Mutating a minibinder against an Oenococcus oeni MmcQ/YjbR protein

The target was the MmcQ/YjbR family DNA-binding protein from Oenococcus oeni.

Target sequence: MTNISLKSRIEHFQDFGNHLPHAKVYYREDWETLYFDLAGKMFGVMSLNAADNATVTLKGQPEANATLCEMYRDISAGYHMNKKHWIFIKLSTDELSDQEIEKMIENSYSLVFSNLSLSIRKSFAKVK

Starting minibinder: GLERRYERVARRIEDREAARVLERLFDVLAGRERERARLLDVFERALRSDEAPKLRTAEATFDYLFDNGFMPPDPEARDRILREVEREEAAQ

The predicted pose of the binder on its target:
Amino acid sequence: MTNISLKSRIEHFQDFGNHLPHAKVYYREDWETLYFDLAGKMFGVMSLNAADNATVTLKGQPEANATLCEMYRDISAGYHMNKKHWIFIKLSTDELSDQEIEKMIENSYSLVFSNLSLSIRKSFAKVK
Amino acid sequence: GLERRYERVARRIEDREAARVLERLFDVLAGRERERARLLDVFERALRSDEAPKLRTAEATFDYLFDNGFMPPDPEARDRILREVEREEAAQ
């Protein structure tokens, strides 16, 4: 995959994340990554720079994550974090389509959404 | 400073393993003031909210930190600190 194609993929997934309800995808200077934020809870991080080692990190159920790591060379357990709950997806992958990665982003979002506390859910009523 | 703020936060943590995780991370982050402040921010917010019970074990405390946008300072820090905390609790 060329760096131009990879840059387009990164921009696409940032835009995709920004359209999920109550979600924002923005650059965090301290991590030097794009941060997928749902009401103060992380549901992903993604490399800003279109480099060969660019990744997106997403949350998933431990059993599903283990299966994905076995199935795909471009998916591995996350560093720095609980390896059961977080996977790295290599963004230069030709094993996974954009649609498959979108579904994984939606799944990560849904897991985080389902675990939101009552106090956070009350804050959604104040958005307007 | 941050050491006094750490002491206030640590006193409010009921679970011994959660308090040990905070202590170990705070120590590892010596000289990294912004990261220490962010660590304390996450604990303080949890302790003021209905999420405080999620600070129950060392593993759950790390899960909470990740979920709230705190990353350990190096790739091995989580596993190293978990082993240290588990060993210390077993010795008591």
């Amino acid at each position: 995959m060329t760096n131009i194609s990879l840059k387009s993929r990164i921009e696409h997934f940032q835009d995709f994340g920004n359209h999920l309800p109550h979600a924002k995808v923005y650059y965090r200077e301290d991590w030097e990554t794009l941060y997928f934020d749902l009401a103060g809870k992380m549901f992903g991080v993604m490399s800003l720079n279109a480099a060969d080692n660019a990744t997106v990190t997403l949350k998933g159920q431990p059993e599903a994550n283990a299966t994905l790591c076995e199935m795909y060379r471009d998916i591995s357990a996350g560093y720095h974090m609980n390896k059961k709950h977080w996977i790295f997806i290599k963004l230069s992958t030709d094993e996974l389509s954009d649609q498959e990665i979108e579904k994984m982003i939606e799944n990560s979002y849904s897991l985080v959404f389902s675990n939101l506390s009552l106090s956070i859910r009350k804050s959604f009523a104040k958005v307007k | 400073g941050l050491e006094r703020r750490y002491e206030r936060v640590a006193r409010r943590i009921e679970d011994r393993e959660a308090a040990r995780v905070l202590e170990r991370l705070f120590d590892v982050l010596a000289g990294r003031e912004r990261e220490r402040a962010r660590l304390l921010d996450v604990f303080e917010r949890a302790l003021r909210s209905d999420e405080a019970p999620k600070l129950r074990t060392a593993e759950a405390t790390f899960d909470y930190l990740f979920d709230n946008g705190f990353m350990p300072p190096d790739p091995e820090a989580r596993d190293r600190i978990l082993r240290e905390v588990e060993r210390e609790e077993a010795a008591q």

Every structure and outcome here reflects a computed picture of the interface, and none was measured in a lab.

The first candidate changed binder lysine 54 to phenylalanine and aspartate 67 to threonine. Predicted binding was far weaker than for its parent, the starting design. In the parent, Asp67 on helix 4 formed a salt bridge with target Lys59 and a backbone-to-backbone hydrogen bond with target Met42, while loop residue Lys54 only grazed target Asn115. The candidate could not be placed reliably on the target. Losing the charge opposite Lys59 was a plausible cause, though the two mutations could not be separated.

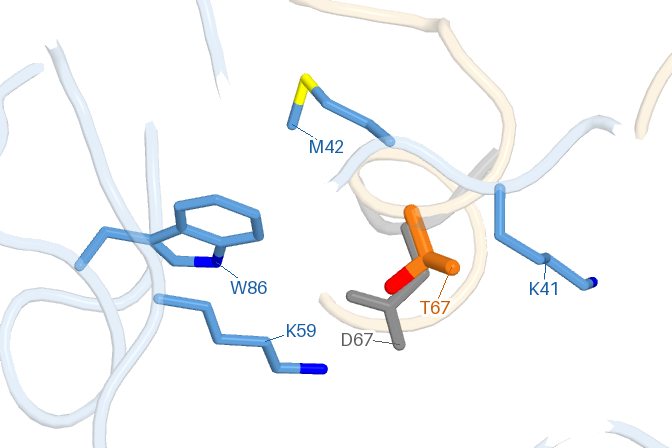
Aspartate 67 to threonine, overlaid on the parent's pose near target Met42 and Lys59, with the old side chain gray, the new one orange and target residues blue. These views use one predicted model apiece and draw its polar contacts as dashes; the text goes by what most predictions agree on, which may be fewer bonds.

Mutating aspartate 67 to glutamate and phenylalanine 70 to glutamate left predicted binding about the same. Glu67 kept both the salt bridge to target Lys59 and the backbone bond to Met42, suggesting room for a longer acid. Loop position 70 merely brushed target Trp31 with either side chain. The parent was retained.

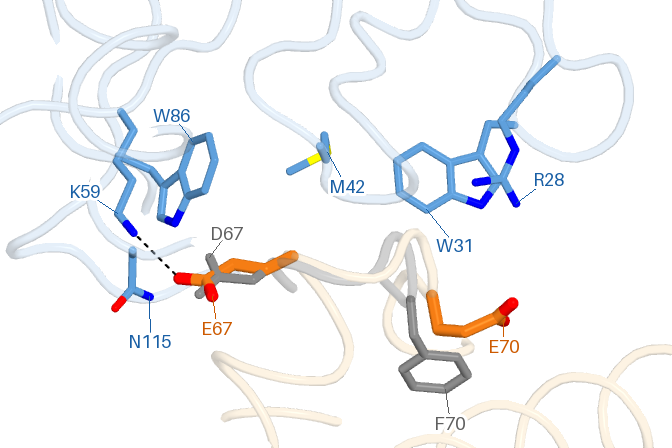
Aspartate 67 and phenylalanine 70 each to glutamate, with target Trp31, Met42 and Lys59.

Aspartate 63 to tryptophan with phenylalanine 66 to tyrosine, both on helix 4, made a far poorer predicted binder. Asp63 had hydrogen-bonded to target Asn82, and Phe66 had rested against target His80 and Met81. No dependable bound arrangement emerged. A bulky indole and an added hydroxyl may have crowded this face of the helix.

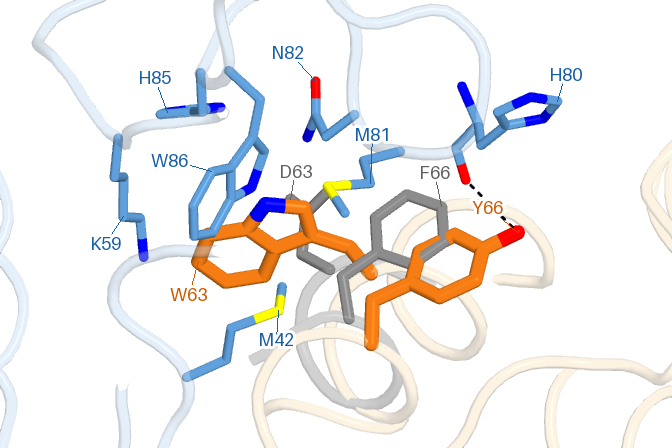
Aspartate 63 to tryptophan and phenylalanine 66 to tyrosine, with target His80, Met81 and Asn82.

With aspartate 50 to threonine and proline 72 to tyrosine, both in loops, the modelled interaction got weaker. Asp50 had hydrogen-bonded to target Ser117 and Ser119, including the Ser119 backbone, whereas Thr50 made no lasting contact. Tyr72, like the proline, only skimmed the target around His80. A carboxylate can accept hydrogen bonds from several hydroxyl and backbone groups at once, so its removal seemed the likelier cause.

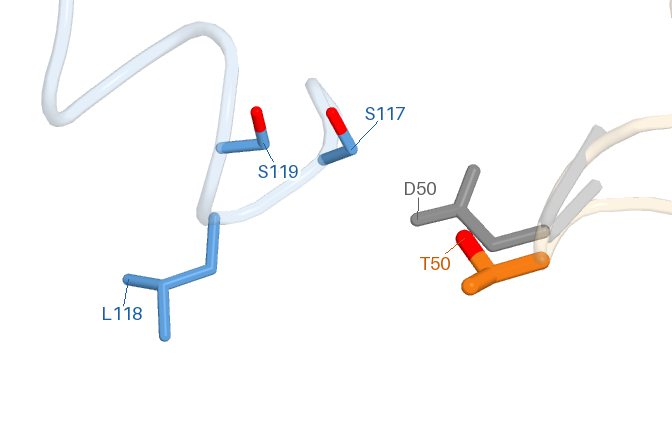
Aspartate 50 to threonine, with target Ser117, Leu118 and Ser119.

Changing aspartate 50 to asparagine and aspartate 67 to phenylalanine was expected to reduce affinity sharply. The complex was too uncertain for new contacts to be read. The pair removed the negative charges facing the target serines and target Lys59, which probably loosened two separate attachment points together.

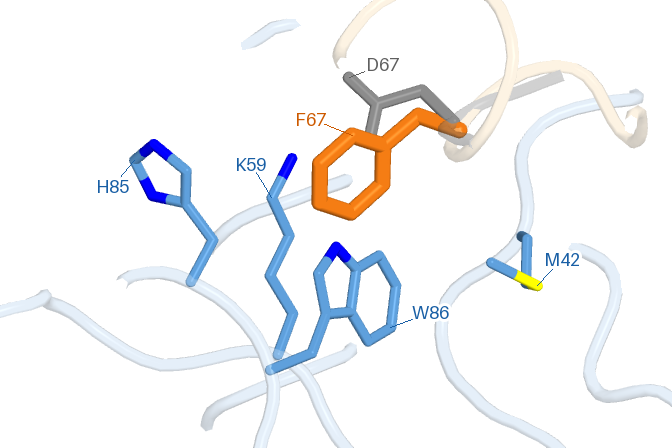
Aspartate 67 to phenylalanine, overlaid on the parent's pose near target Met42, Lys59 and Trp86.

Glutamate 59 to asparagine on helix 4, together with aspartate 79 to glutamine on helix 5, gave weaker predicted binding. Position 59 lost its hydrogen bond to target Asn82, and position 79 its faint contact with target Lys83. Binder Pro75 also came away from target Tyr79, and binder Arg78 from target Met81 and Asn82. Helix 5 may have shifted, but no single loss clearly accounted for the result.

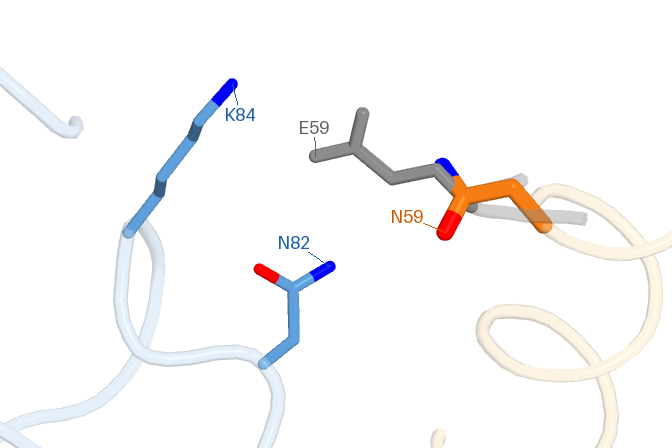
Glutamate 59 to asparagine, with target Asn82 and Lys84.

The candidate carrying asparagine 68 to glutamate and arginine 78 to lysine was a much poorer predicted binder. Asn68 on helix 4 had hydrogen-bonded to target Lys41 and lain against it, while Arg78 on helix 5 had leaned on target Met81 and Asn82. An acid beside a lysine looks attractive, yet no convincing complex formed. Binder Glu51 already paired with Lys41, so another carboxylate there may have been unwelcome.

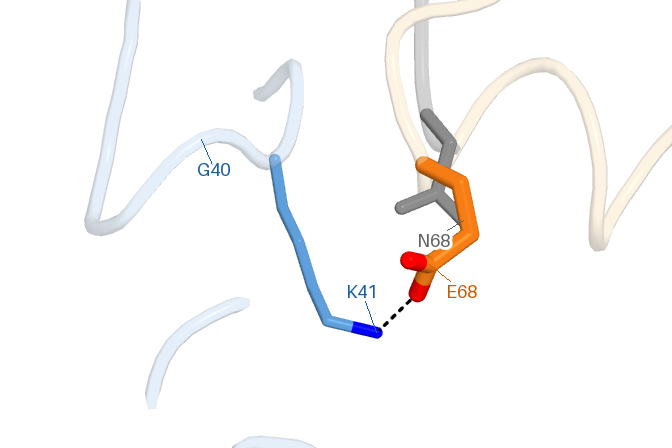
Asparagine 68 to glutamate, with target Gly40 and Lys41.

When aspartate 63 to tyrosine was combined with asparagine 68 to glutamate, the modelled interaction got far weaker. The binder had no well-defined position on the target. Both mutations replaced short hydrogen-bonding side chains, the partners of target Asn82 and Lys41, with larger ones. Bulk at 63 and glutamate at 68 had each now appeared twice in large losses, although neither had been tested alone.

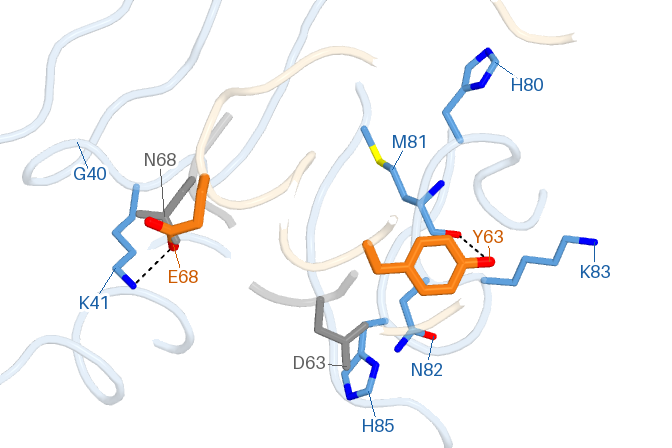
Aspartate 63 to tyrosine and asparagine 68 to glutamate, with target Lys41, Met81 and Asn82.

Asparagine 68 to tyrosine plus aspartate 74 to serine made predicted binding much weaker. Tyr68 lay against target Gly40 and Lys41 but lacked the hydrogen bond to Lys41, and loop residue Ser74 gave up a marginal contact with target His80. Farther away, binder Asp50 lost its bond to the target Ser119 backbone, and binder Arg78 left target Met81 and Asn82. The ring may have nudged the binder out of register.

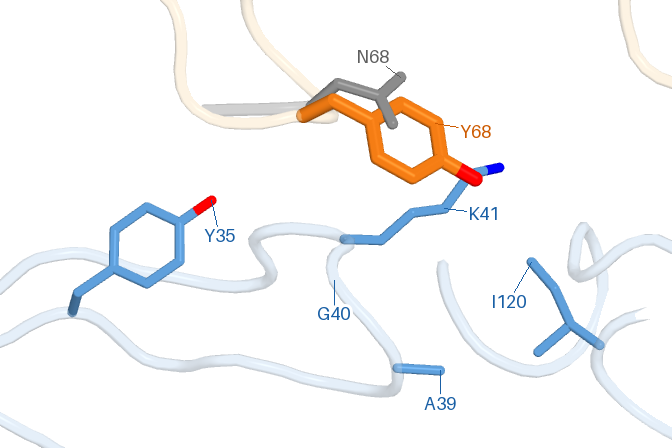
Asparagine 68 to tyrosine, with target Ala39, Gly40 and Lys41.

Phenylalanine 66 to methionine with aspartate 79 to serine had little effect on expected affinity. Where Phe66 had touched target His80 and Met81, the flexible Met66 settled among Met42, Met81 and Trp86. Ser79 made no persistent contact. This largely hydrophobic patch apparently did not require an aromatic partner, but the mutations were not kept.

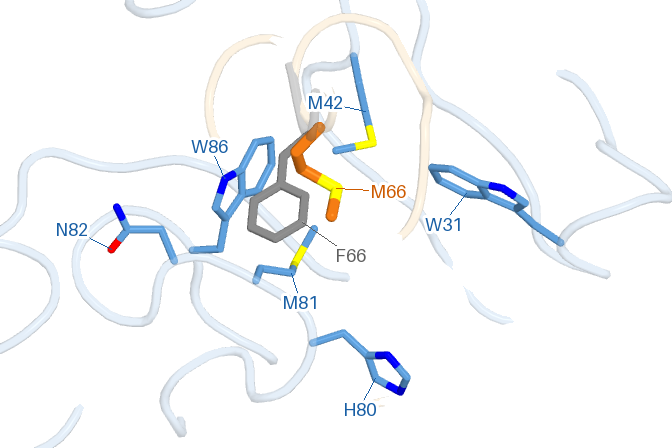
Phenylalanine 66 to methionine, with target Met42, Met81 and Trp86.

After arginine 38 to lysine and proline 73 to isoleucine, the modelled interaction was essentially unchanged. Lys38 on helix 3 lost the salt bridge to target Asp30 and stayed near the like-charged target Arg28. Loop position 73 had no regular partner before or after. The bridge therefore seemed to be worth little, as did the packing of binder Arg78 against target Met81 and Asn82, which also disappeared.

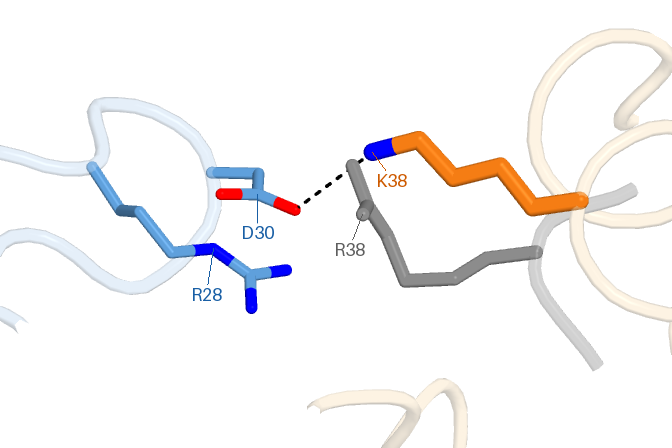
Arginine 38 to lysine, with target Arg28 and Asp30.

Mutating glutamate 51 to aspartate and aspartate 67 to arginine was expected to reduce affinity greatly. Loop residue Glu51 had formed a salt bridge with target Lys41 and rested on Ser117. The candidate gave no trustworthy placement. Arginine at 67 would have set a positive charge against target Lys59, and the shorter acid at 51 might have struggled to reach Lys41.

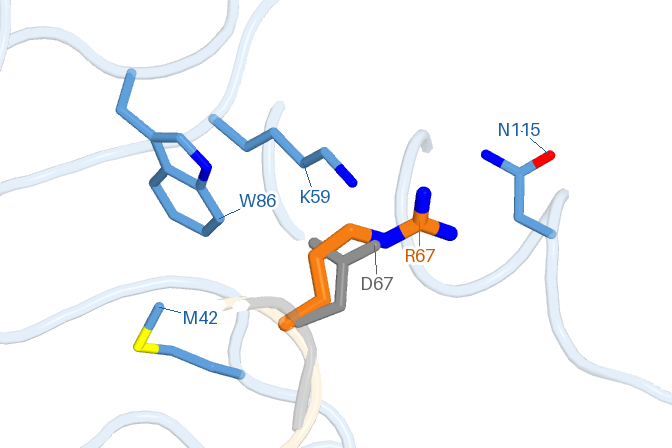
Aspartate 67 to arginine, overlaid on the parent's pose near target Met42, Lys59 and Trp86.

Arginine 38 to lysine paired with glutamate 59 to asparagine gave a predicted binder on a par with the parent, still the starting design. The salt bridge to target Asp30 and the hydrogen bond from position 59 to target Asn82 both vanished at no evident cost. This suggested that the earlier decline with Asn59 owed something to the accompanying Gln79, or to that particular combination.

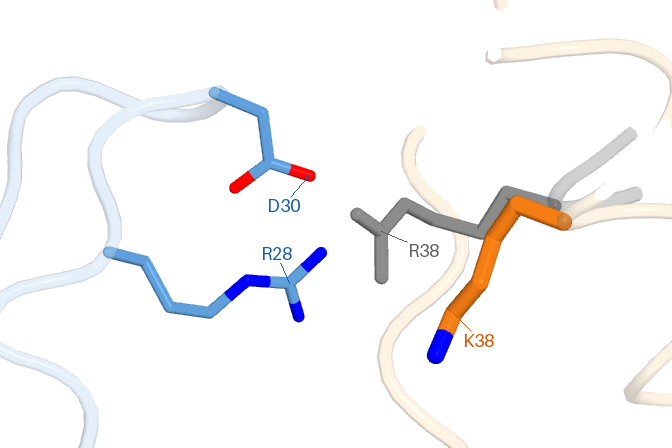
Arginine 38 to lysine, shown beside target Arg28 and Asp30.

With lysine 54 to arginine and arginine 78 to asparagine, the modelled interaction got stronger. Arg54 hydrogen-bonded to the backbone of target Asn115, a residue the lysine had scarcely reached, despite lying near the positive target Lys41. The smaller Asn78 kept contact with target Met81 but not Asn82, and binder Phe62 and Leu82 now closed on Met81 too. Binder Glu51 gained a hydrogen bond to target Ser117, while binder Glu59 lost its bond to Asn82. The reach of the guanidinium group, snugger burial of Met81, or both could have been responsible. This candidate became the parent.

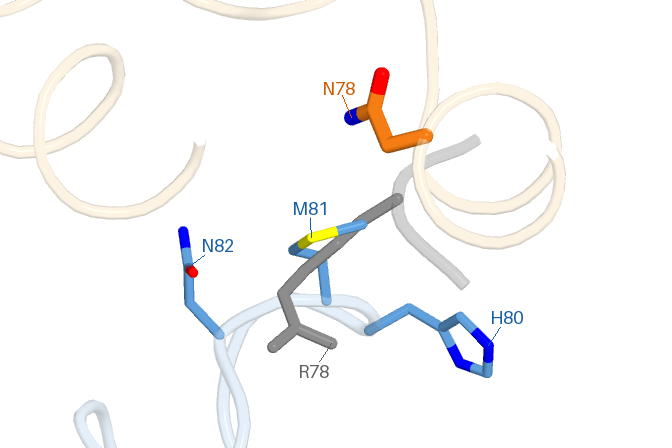
Arginine 78 to asparagine, with target His80, Met81 and Asn82.

On that parent, aspartate 50 to isoleucine and asparagine 68 to tyrosine produced a far poorer predicted binder. No binding mode could be assigned with confidence. An isoleucine side chain could not replace the hydrogen bonds from Asp50 to target Ser117, Ser119 and the backbone of Leu118 and Ser119, and Tyr68 had previously forfeited the bond to target Lys41. Both mutations may have contributed.

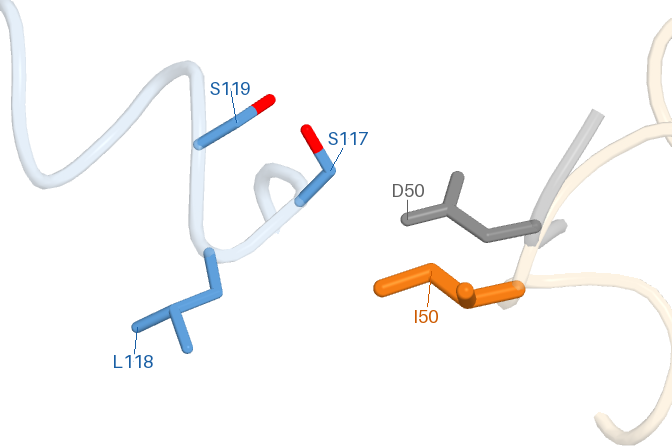
Aspartate 50 to isoleucine, with target Ser117, Leu118 and Ser119.

Aspartate 50 to glutamate with phenylalanine 62 to tyrosine left predicted binding far weaker. Glu50 rested on target Ser117 without any of the aspartate's hydrogen bonds. Nearby, binder Glu51 lost its hold on Ser117, and binder Arg54 its bond to target Asn115. Tyr62 on helix 4 still met target Met81. The damage thus appeared to centre on position 50, where the same charge on a longer side chain seemed to disturb the whole loop.

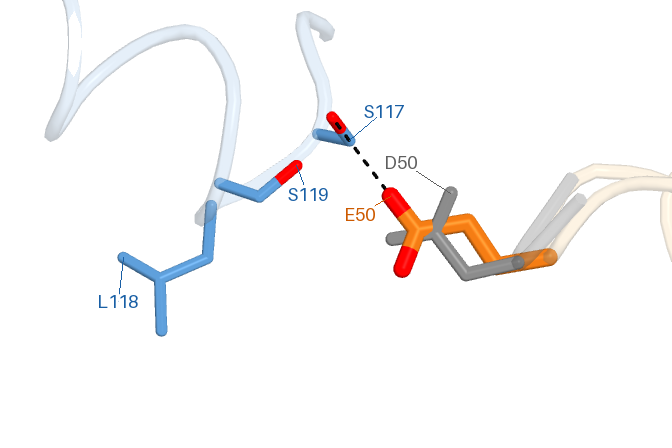
Aspartate 50 to glutamate, with target Ser117, Leu118 and Ser119.

Changing phenylalanine 66 to isoleucine and methionine 71 to arginine was expected to enhance affinity. In this parent, Phe66 contacted target Met42, Tyr79, Asn82 and Trp86, whereas Ile66 sat against Met81 and Trp86. In the following loop, Met71 had lain on target Trp31 and Tyr79, and Arg71 lay on Trp31 and His80. A compact branched side chain may have fitted the hydrophobic patch better, and arginine often stacks well on aromatic rings, but the contacts did not show which mattered. Both mutations were kept.

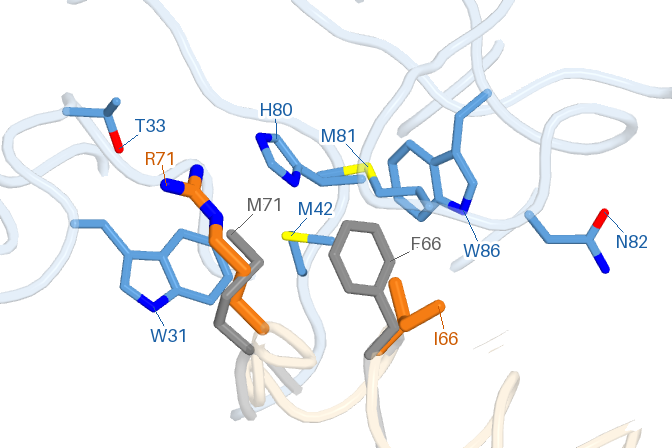
Phenylalanine 66 to isoleucine and methionine 71 to arginine, with target Trp31, His80, Met81 and Trp86.

That candidate was the best overall. Carrying Arg54, Ile66, Arg71 and Asn78, it was a far better predicted binder than the starting design, with a confidently modelled interface.

Final sequence: GLERRYERVARRIEDREAARVLERLFDVLAGRERERARLLDVFERALRSDEAPRLRTAEATFDYLIDNGFRPPDPEANDRILREVEREEAAQ

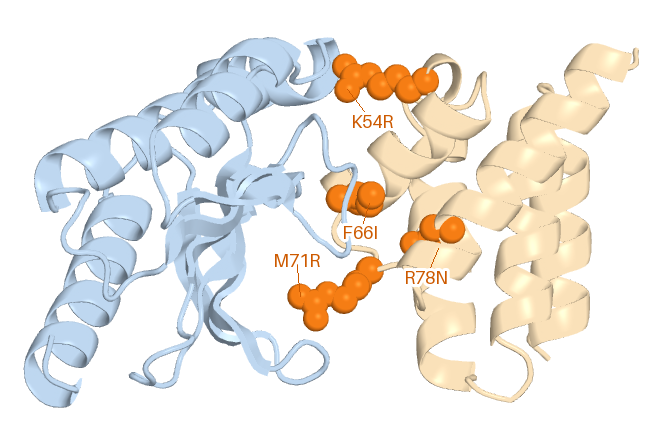
The whole final complex, with the target pale blue, the binder pale orange and the side chains that differ from the start as orange spheres.

Taken together, the predictions favored a binder that preserved its closely fitted polar contacts. They favored aspartate at binder position 50, facing target Ser117 to Ser119, and either acid at 67, facing target Lys59 while the backbone paired with Met42. They also favored keeping Glu51 and Asn68 against target Lys41, and Asp63 against target Asn82. Because mutations always came in pairs, these preferences remained inferences.

The predicted gains came around those anchors: arginine at 54 reaching the target Asn115 backbone, along with a smaller residue at 78 beside target Met81, then isoleucine at 66 against target Met81 and Trp86, along with arginine at 71 on target Trp31 and His80. Binder positions 38, 70 and 73 looked tolerant. The changes to avoid, on this computed evidence, were replacing Asp50 even with glutamate, removing or reversing the charge at 67, and putting larger side chains at 63 or 68.